User: The target is a bacterial sulfurtransferase of the TusA family.

Target sequence: MTTSIAADKVLDCTGLLCPIPVIKTSKAIKEIEVGQVLKMIATDPGAPADMEAWAKQTGNELLASEKENGTFVFFIRRTQ

Starting nanobody, numbered sequentially along the chain: QVQLQESGGGLVQAGGSLRLSCAASERDLKYYMIGWFRQAPGREREFLAQIYWGNGMTYYAESVKDRTTISRDNAKNTVYLEMNNLNADDTGIYFCAAFNVFFGFDEDDFEYWGQGTQVTVSS

This is the structural model for those sequences.
């Protein structure tokens, strides 16, 4: 558990299937400032791979990608 | 970069059906939303339906969902639009469009557009 990472915004995507968590992440990241951190929570088994691809293509930084009690938790820093 | 080519338009009798095809040039559509729009003369472009290529998830405009089906053929990199029970209000140019879901959110974010195919409904 990487509890030392503070989030500026939390986005709950539990119960949502791809591509919805990624679409919502793209919207939510624009609602925080550059340098700030978004915590996104998902249950879709495709989310880890999708978030790695998303971070690579958008240039945002995926600080942590964890599984926690059957959910996936992502910490993303807005870079631009 | 996605290039889209529509086909299957033409003259259709009222009460009949249309089946349009949208061939995509891009080999990897995994993260793309692909949709259909139409534009009648003097009207704004209207969203009809969309499909997420990665898993086939669909969404339809409420006004047409009861008579419209969007589908895909992975082997042909093609998306189809079927619409039944046509009437004169269905006359217009039908467009295929796409966006990468990493950079778009909804029907206002379609980035790549085909040239359109004319559908004319006669009585």
């Amino acid at each position: 558990m990487t509890t030392s990472i503070a989030a500026d915004k939390v986005l709950d995507c539990t119960g949502l299937l791809c591509p919805i968590p990624v679409i919502k992440t793209s919207k939510a990241i624009k609602e925080i400032e550059v340098g700030q951190v978004l915590k996104m929570i998902a249950t879709d088994p495709g989310a880890p791979a999708d978030m790695e691809a998303w971070a690579k293509q958008t240039g945002n930084e995926l600080l942590a990608s964890e599984k926690e009690n059957g959910t996936f938790v992502f910490f993303i820093r807005r870079t631009q | 970069q996605v290039q889209l080519q529509e086909s299957g338009g033409g003259l259709v009798q009222a009460g009949g059906s249309l089946r349009l095809s949208c061939a995509a040039s891009e080999r990897d559509l995994k993260y793309y939303m692909i949709g259909w729009f139409r534009q009648a003369p003097g009207r704004e472009r209207e969203f009809l339906a969309q499909i997420y290529w990665g898993n086939g998830m669909t969404y339809y405009a409420e006004s047409v969902k009861d008579r419209t089906t969007i589908s895909r053929d992975n082997a042909k990199n093609t998306v189809y639009l079927e619409m039944n029970n046509l009437n004169a209000d269905d006359t217009g140019i039908y467009f295929c469009a796409a966006f990468n879901v990493f950079f778009g959110f909804d029907e206002d974010d379609f980035e790549y557009w085909g040239q359109g195919t004319q559908v004319t409904v006669s009585s």

Reply: Every structure and binding outcome here is computed rather than measured.

User: The binder's F102, in CDR3, packs against target V22, A53, W54 and Q57, and its backbone hydrogen-bonds to S26. Is F102V predicted to help, or is it a liability?

Reply: A severe liability, with no reliable pose predicted. Valine is probably too short to fill the space between these helical residues.

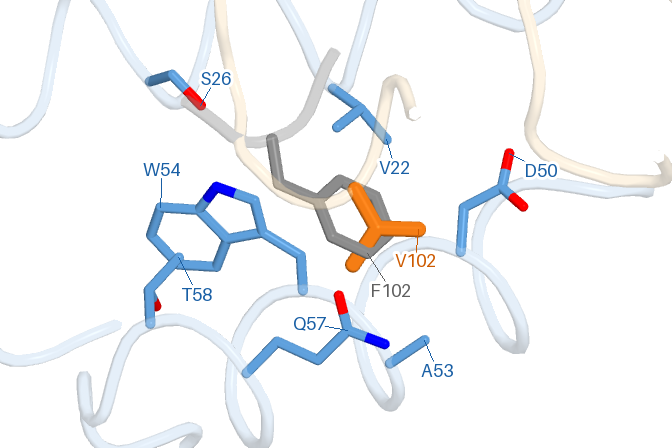
F102V near target V22, A53, W54 and Q57, with the old side chain gray, the new one orange and target residues blue. Each close-up shows one of several predicted models, with close polar atoms joined by dashes; a bond that most other predictions lack is treated as absent in the text.

User: The binder's V101 rests on target P19 and I23. True or false: V101W is predicted to bind less well than the baseline.

Reply: True, far less well. No convincing complex emerges, perhaps because tryptophan is too bulky here.

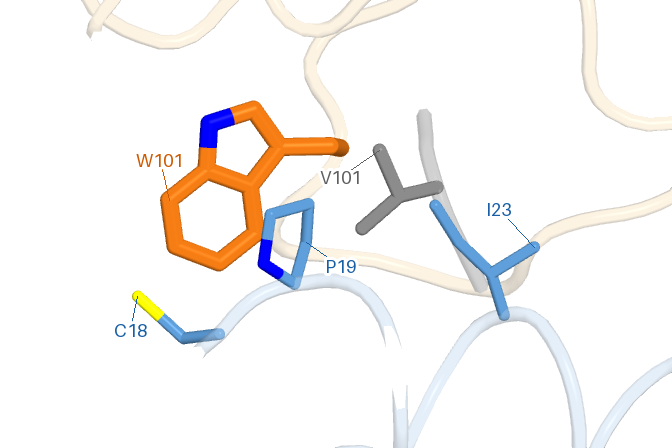
V101W beside target C18, P19 and I23.

User: The binder's F105 lies against target I23, S26, K27 and K30. How does F105Y affect the computed favourability of binding?

Reply: It is essentially unaffected, so the baseline stays. Tyrosine gains a hydrogen bond to the S26 backbone but leaves I23, which may be an even trade.

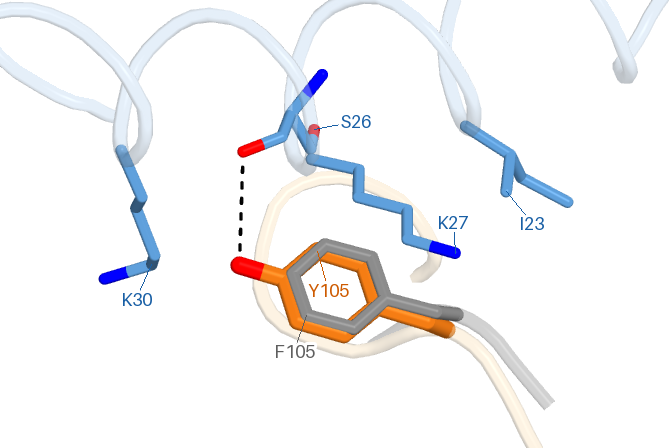
F105Y with target I23, S26, K27 and K30.

User: In the binder's CDR2, Y52 touches target C18 and P19, and M57 touches P19 and I20. What would you anticipate from Y52F and M57I together with F105Y?

Reply: Essentially no change in predicted binding, and none is kept. F52 holds the same contacts, I57 only grazes C18, and Y105 meets I23 and K27. The hydroxyl at 52 seems dispensable.

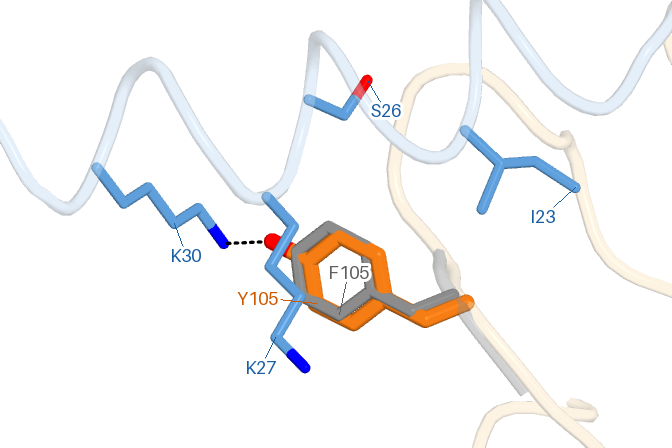
F105Y in this combination, with target I23, S26, K27 and K30.

User: The binder's Y31, in CDR1, hydrogen-bonds to target D50 and packs on A53. How does affinity change with Y31E plus F102N and F105P, which remove both rings facing the target helices?

Reply: Predicted affinity falls sharply, and the binder docks differently. E31 has no stable contact, N102 brushes target K27, and P105 meets L16 and I20. Losing three aromatics probably removes too much packing.

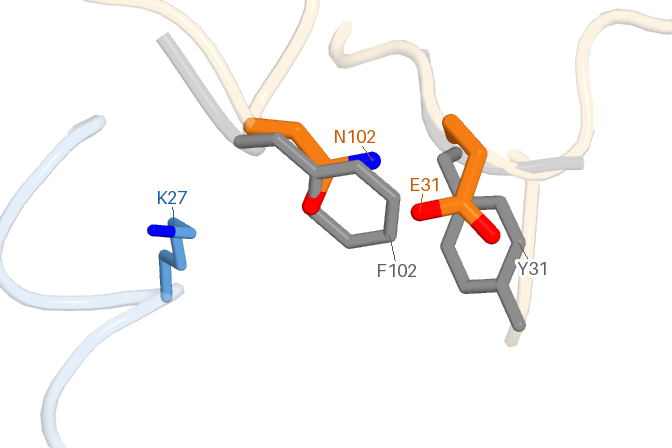
F102N and Y31E near target K27, with the old binder laid onto the new pose.

User: The binder's F103 contacts target Q57 and T58. Does F103Y, combined with V101I and F105Y at the positions flanking target I23, help or hurt?

Reply: It improves predicted binding, and all three enter the baseline. I101 packs against target V22 and I23, with a backbone hydrogen bond to S26. Y103 hydrogen-bonds to the Q57 backbone and still touches T58, while Y105 rests on K27. Since F105Y alone is neutral, the gain plausibly comes from the other two.

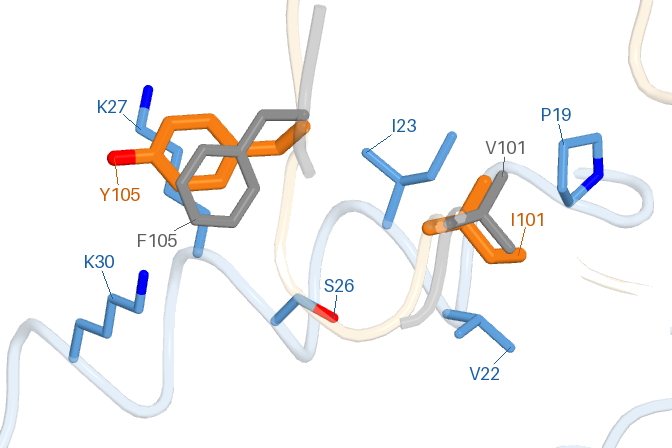
F105Y and V101I near target V22, I23, S26 and K27.

User: True or false: with I101T, replacing the isoleucine against target V22 and I23, the binder is expected to fall behind the baseline.

Reply: True, by a wide margin. Threonine keeps I23 and the backbone bond to S26 but loses V22. Its hydroxyl probably suits this hydrophobic patch poorly.

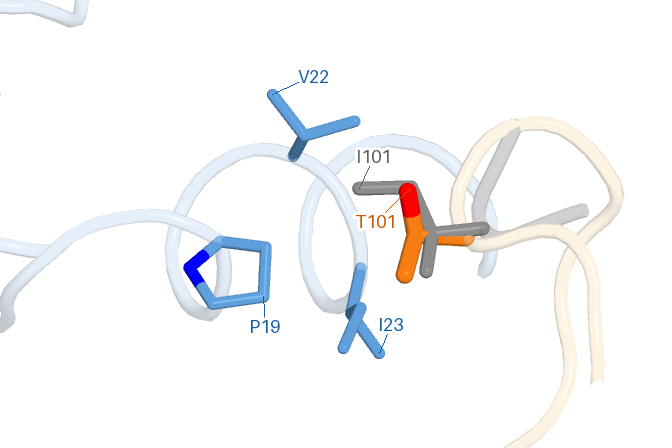
I101T beside target P19, V22 and I23.

User: The binder's Y52 sits on target C18 and P19, while Y59 has no steady contact. How do Y52F and Y59W affect the favourability of binding?

Reply: It goes up in the predictions, and both join the baseline. F52 keeps its contacts, W59 reaches target P19, and the backbone of binder Y103 gains a hydrogen bond to target K30. The larger ring may cover the proline better, though this step doesn't separate the two substitutions.

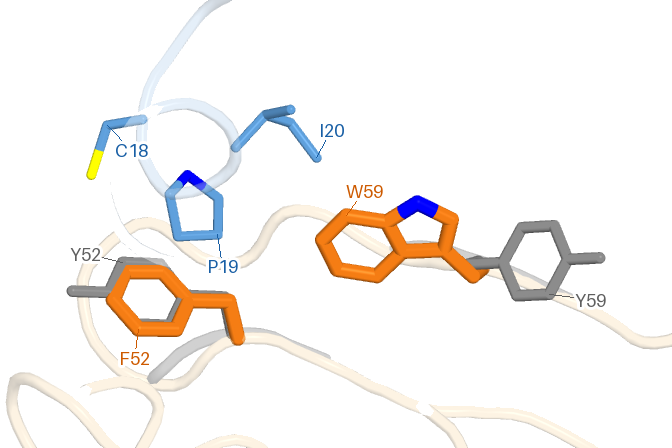
Y52F and Y59W with target C18, P19 and I20.

User: The binder's F99, in CDR3, makes no lasting contact with the target. What would you expect from F99Y?

Reply: A predicted improvement, which is carried forward. Y99 makes no lasting contact either, so the contacts don't explain the gain.

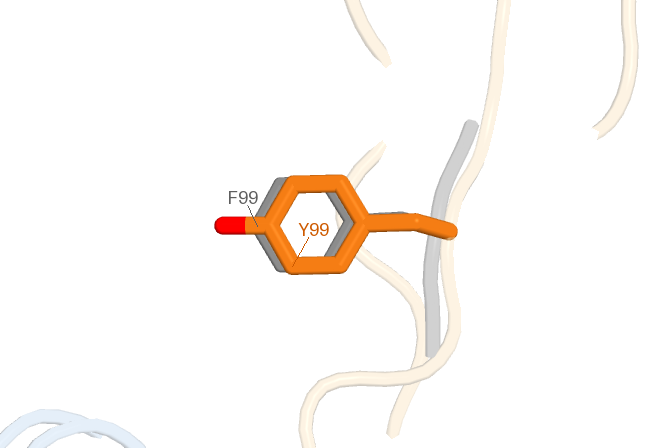
F99Y, with no target residue close enough to draw.

User: The binder's Y31 engages target D50 and A53, F52 covers C18 and P19, and M57 touches P19. What do Y31R, F52I and M57Y do to affinity?

Reply: They lower predicted affinity greatly, and the baseline stands. The pose changes: R31 finds no stable partner, I52 meets target A53 and Q57, and Y57 meets A49, D50 and A53. CDR2 has left its target loop, but no single substitution can be blamed.

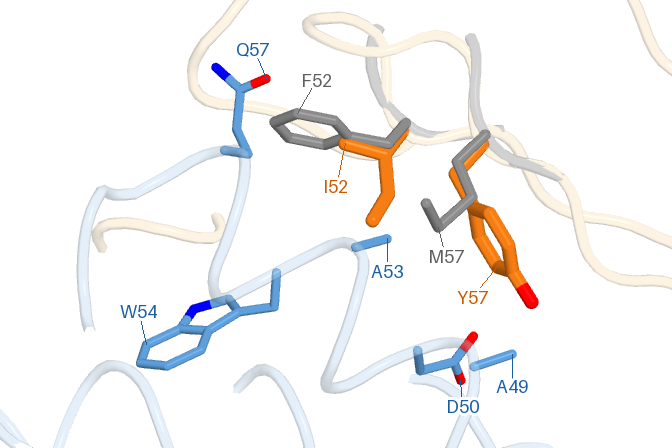
F52I and M57Y near target A49, D50, A53 and Q57, with the old binder laid onto the new pose.

User: The binder's N55 hydrogen-bonds to the target's C18 backbone, next to F52 on C18 and P19, and G104 just skims S26. Are F52D, N55D and G104N an asset or a liability?

Reply: A major predicted liability, leaving no dependable pose. Two carboxylates probably fit badly against the nonpolar cysteine and proline, and losing glycine could also strain CDR3.

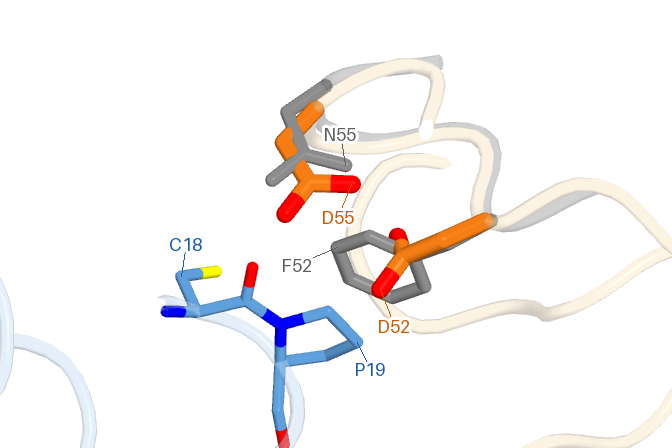
F52D and N55D near target C18 and P19, with the variant laid onto the earlier pose.

User: The binder's own K30 and Y99 have no steady target contacts, while I101 packs on target V22 and I23. True or false: K30R, Y99R and I101V together weaken predicted binding.

Reply: True, and greatly. Neither arginine engages the target, and V101 keeps only I23. Binder M57 also loses target P19, and Y103 loses its bond to target K30. A charge at 99 might unsettle CDR3, but that isn't isolated here.

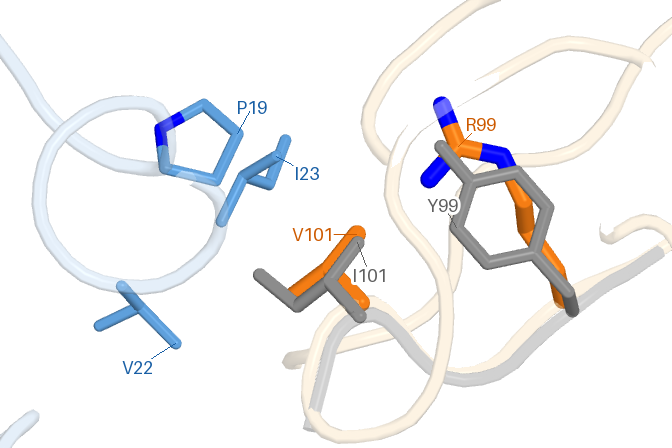
I101V and Y99R, with target P19, V22 and I23.

User: Binder I101 and F102 share target V22, and F102 also reaches A53, W54 and Q57. How favourable is binding with I101Y and F102I?

Reply: Far less favourable in the model, with no trustworthy pose. Swapping the ring and the branched chain likely overfills one site and underfills the other, echoing V101W and F102V.

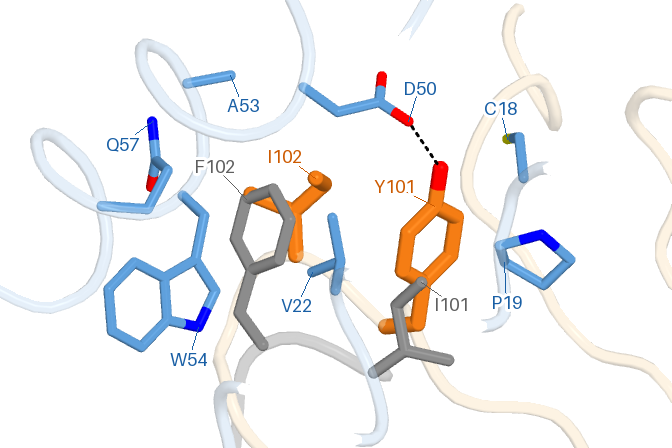
F102I and I101Y near target P19, V22, A53 and W54.

User: The binder's Y105 lies on target K27. If you tried Y105K, what would you anticipate?

Reply: A decline in predicted binding. K105 hardly reaches K27, and binder M57 loses target P19. A ring can pack along a lysine's carbon chain, whereas a second lysine may be repelled.

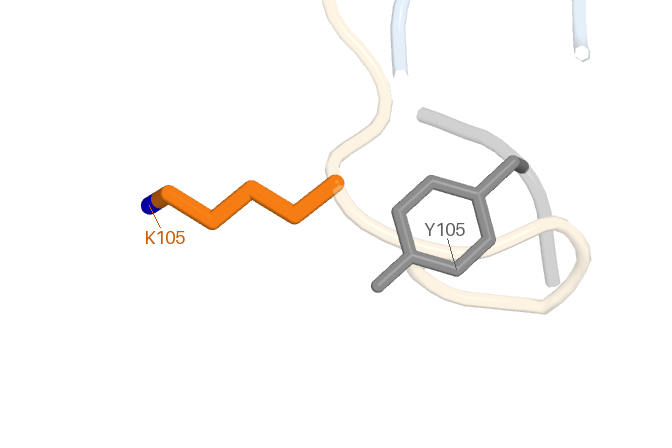
Y105K with the old binder laid onto the new pose and no target residue close enough to draw.

User: Binder Y31 contacts target D50 and A53, while Y103 packs on Q57 and T58 and hydrogen-bonds with K30 and Q57. How do Y31H and Y103T change affinity?

Reply: They probably lower it a great deal, going by the predictions. H31 disengages, and T103 retains only the backbone bond to target K30. Binder F102 gains a backbone bond to W54, but F52 loses C18. The shorter side chains seem unable to reach the tyrosines' partners.

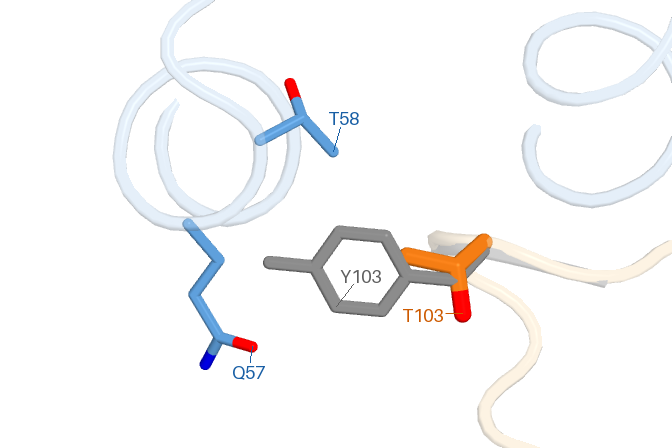
Y103T beside target Q57 and T58.

User: Binder F52 covers target C18 and P19, and F102 sits among V22, A53, W54 and Q57. Do F52I and F102Y improve binding or impair it?

Reply: They are predicted to impair it badly, and no credible pose forms. The site around 102 may have no room for a hydroxyl, but F52I appears in another steep decline, so either could be responsible.

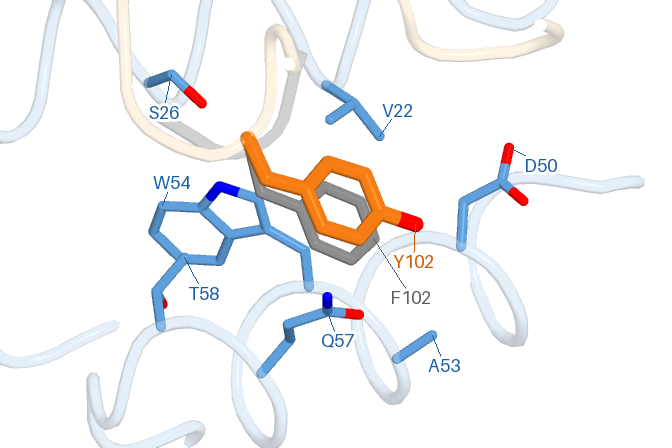
F102Y among target V22, A53, W54 and Q57.

User: Y31G and Y103N replace the binder's tyrosines at target D50 and Q57. True or false: predicted binding drops below the baseline.

Reply: True. G31 has no stable contact, and N103 only grazes target Q57 and T58. Binder I101 and F102 lose their bonds to S26, and M57 loses P19. New packing of W59 on I20, I101 on P19 and F102 on D50 may explain why the drop is milder than with Y31H and Y103T.

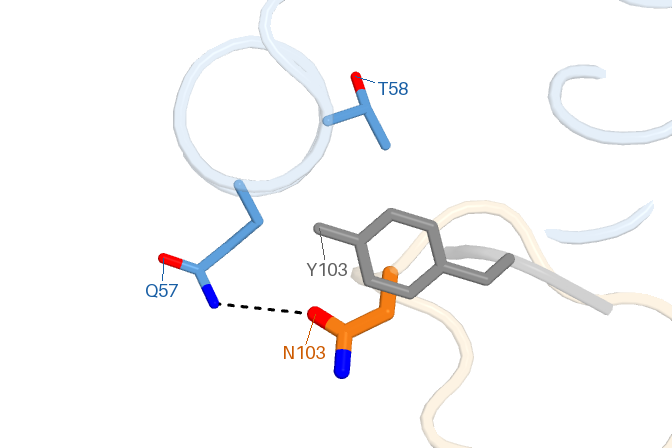
Y103N beside target Q57 and T58.

User: How does I101V alone, shortening the binder side chain against target V22 and I23, affect the favourability of binding?

Reply: It goes down in the model, though less than with threonine. Valine keeps I23 and the S26 bond but misses V22, and binder M57 loses target P19. Isoleucine's extra carbon appears to complete the fit.

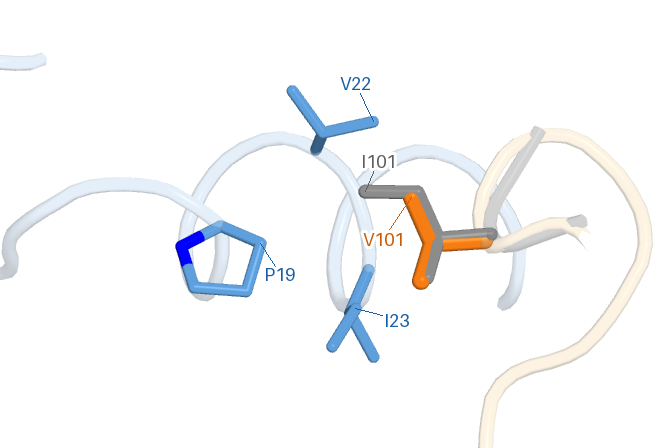
I101V beside target P19, V22 and I23.

User: Binder N55 bonds to the target's C18 backbone, and W59 packs on P19. What would you expect from N55E with W59E?

Reply: Weaker predicted binding. E55 touches C18 without the hydrogen bond, and E59 loses hold of the target. Binder M57 gains target I20, while Y103 stops packing on Q57. Glutamate probably replaces neither the amide nor the ring well.

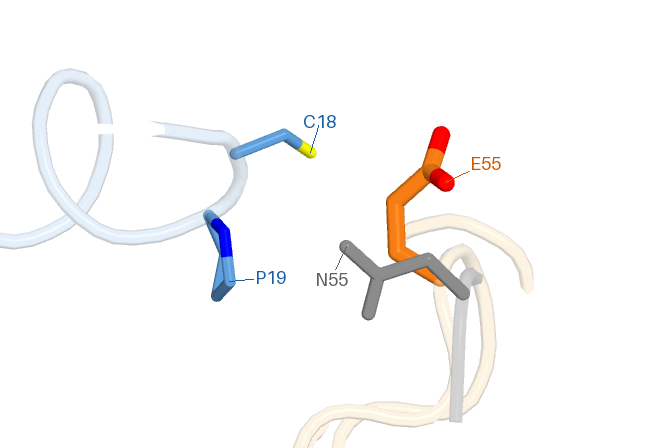
N55E beside target C18 and P19.

User: Which design is best overall, and what does this target want?

Reply: The best carries Y52F, Y59W, F99Y, V101I, F103Y and F105Y. It has a confidently modelled interface and is predicted to bind far better than the start.

Its sequence: QVQLQESGGGLVQAGGSLRLSCAASERDLKYYMIGWFRQAPGREREFLAQIFWGNGMTWYAESVKDRTTISRDNAKNTVYLEMNNLNADDTGIYFCAAYNIFYGYDEDDFEYWGQGTQVTVSS

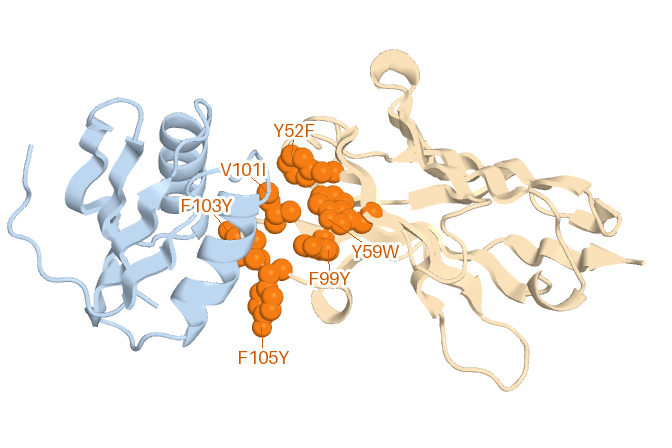
The final complex, with the target pale blue, the binder pale orange and substituted side chains as orange spheres.

The predictions favor a hydrophobic CDR3 core against the target's helices: isoleucine at 101 on V22 and I23, and phenylalanine at 102 among V22, A53, W54 and Q57, both with backbone bonds to S26. Around it, they favor binder Y103 at Q57 and T58, an aromatic at 105 on K27, and tyrosine at 99 for reasons the contacts leave unclear.

On less direct evidence, they favor binder Y31 bonding to target D50, and an aromatic at 52 with N55 and W59 around the target's C18 and P19 loop. They disfavor polar or oversized residues at 101, shrinking 102, lysine at 105, and combinations that put acids in CDR2 or strip the rings from 31 and 103.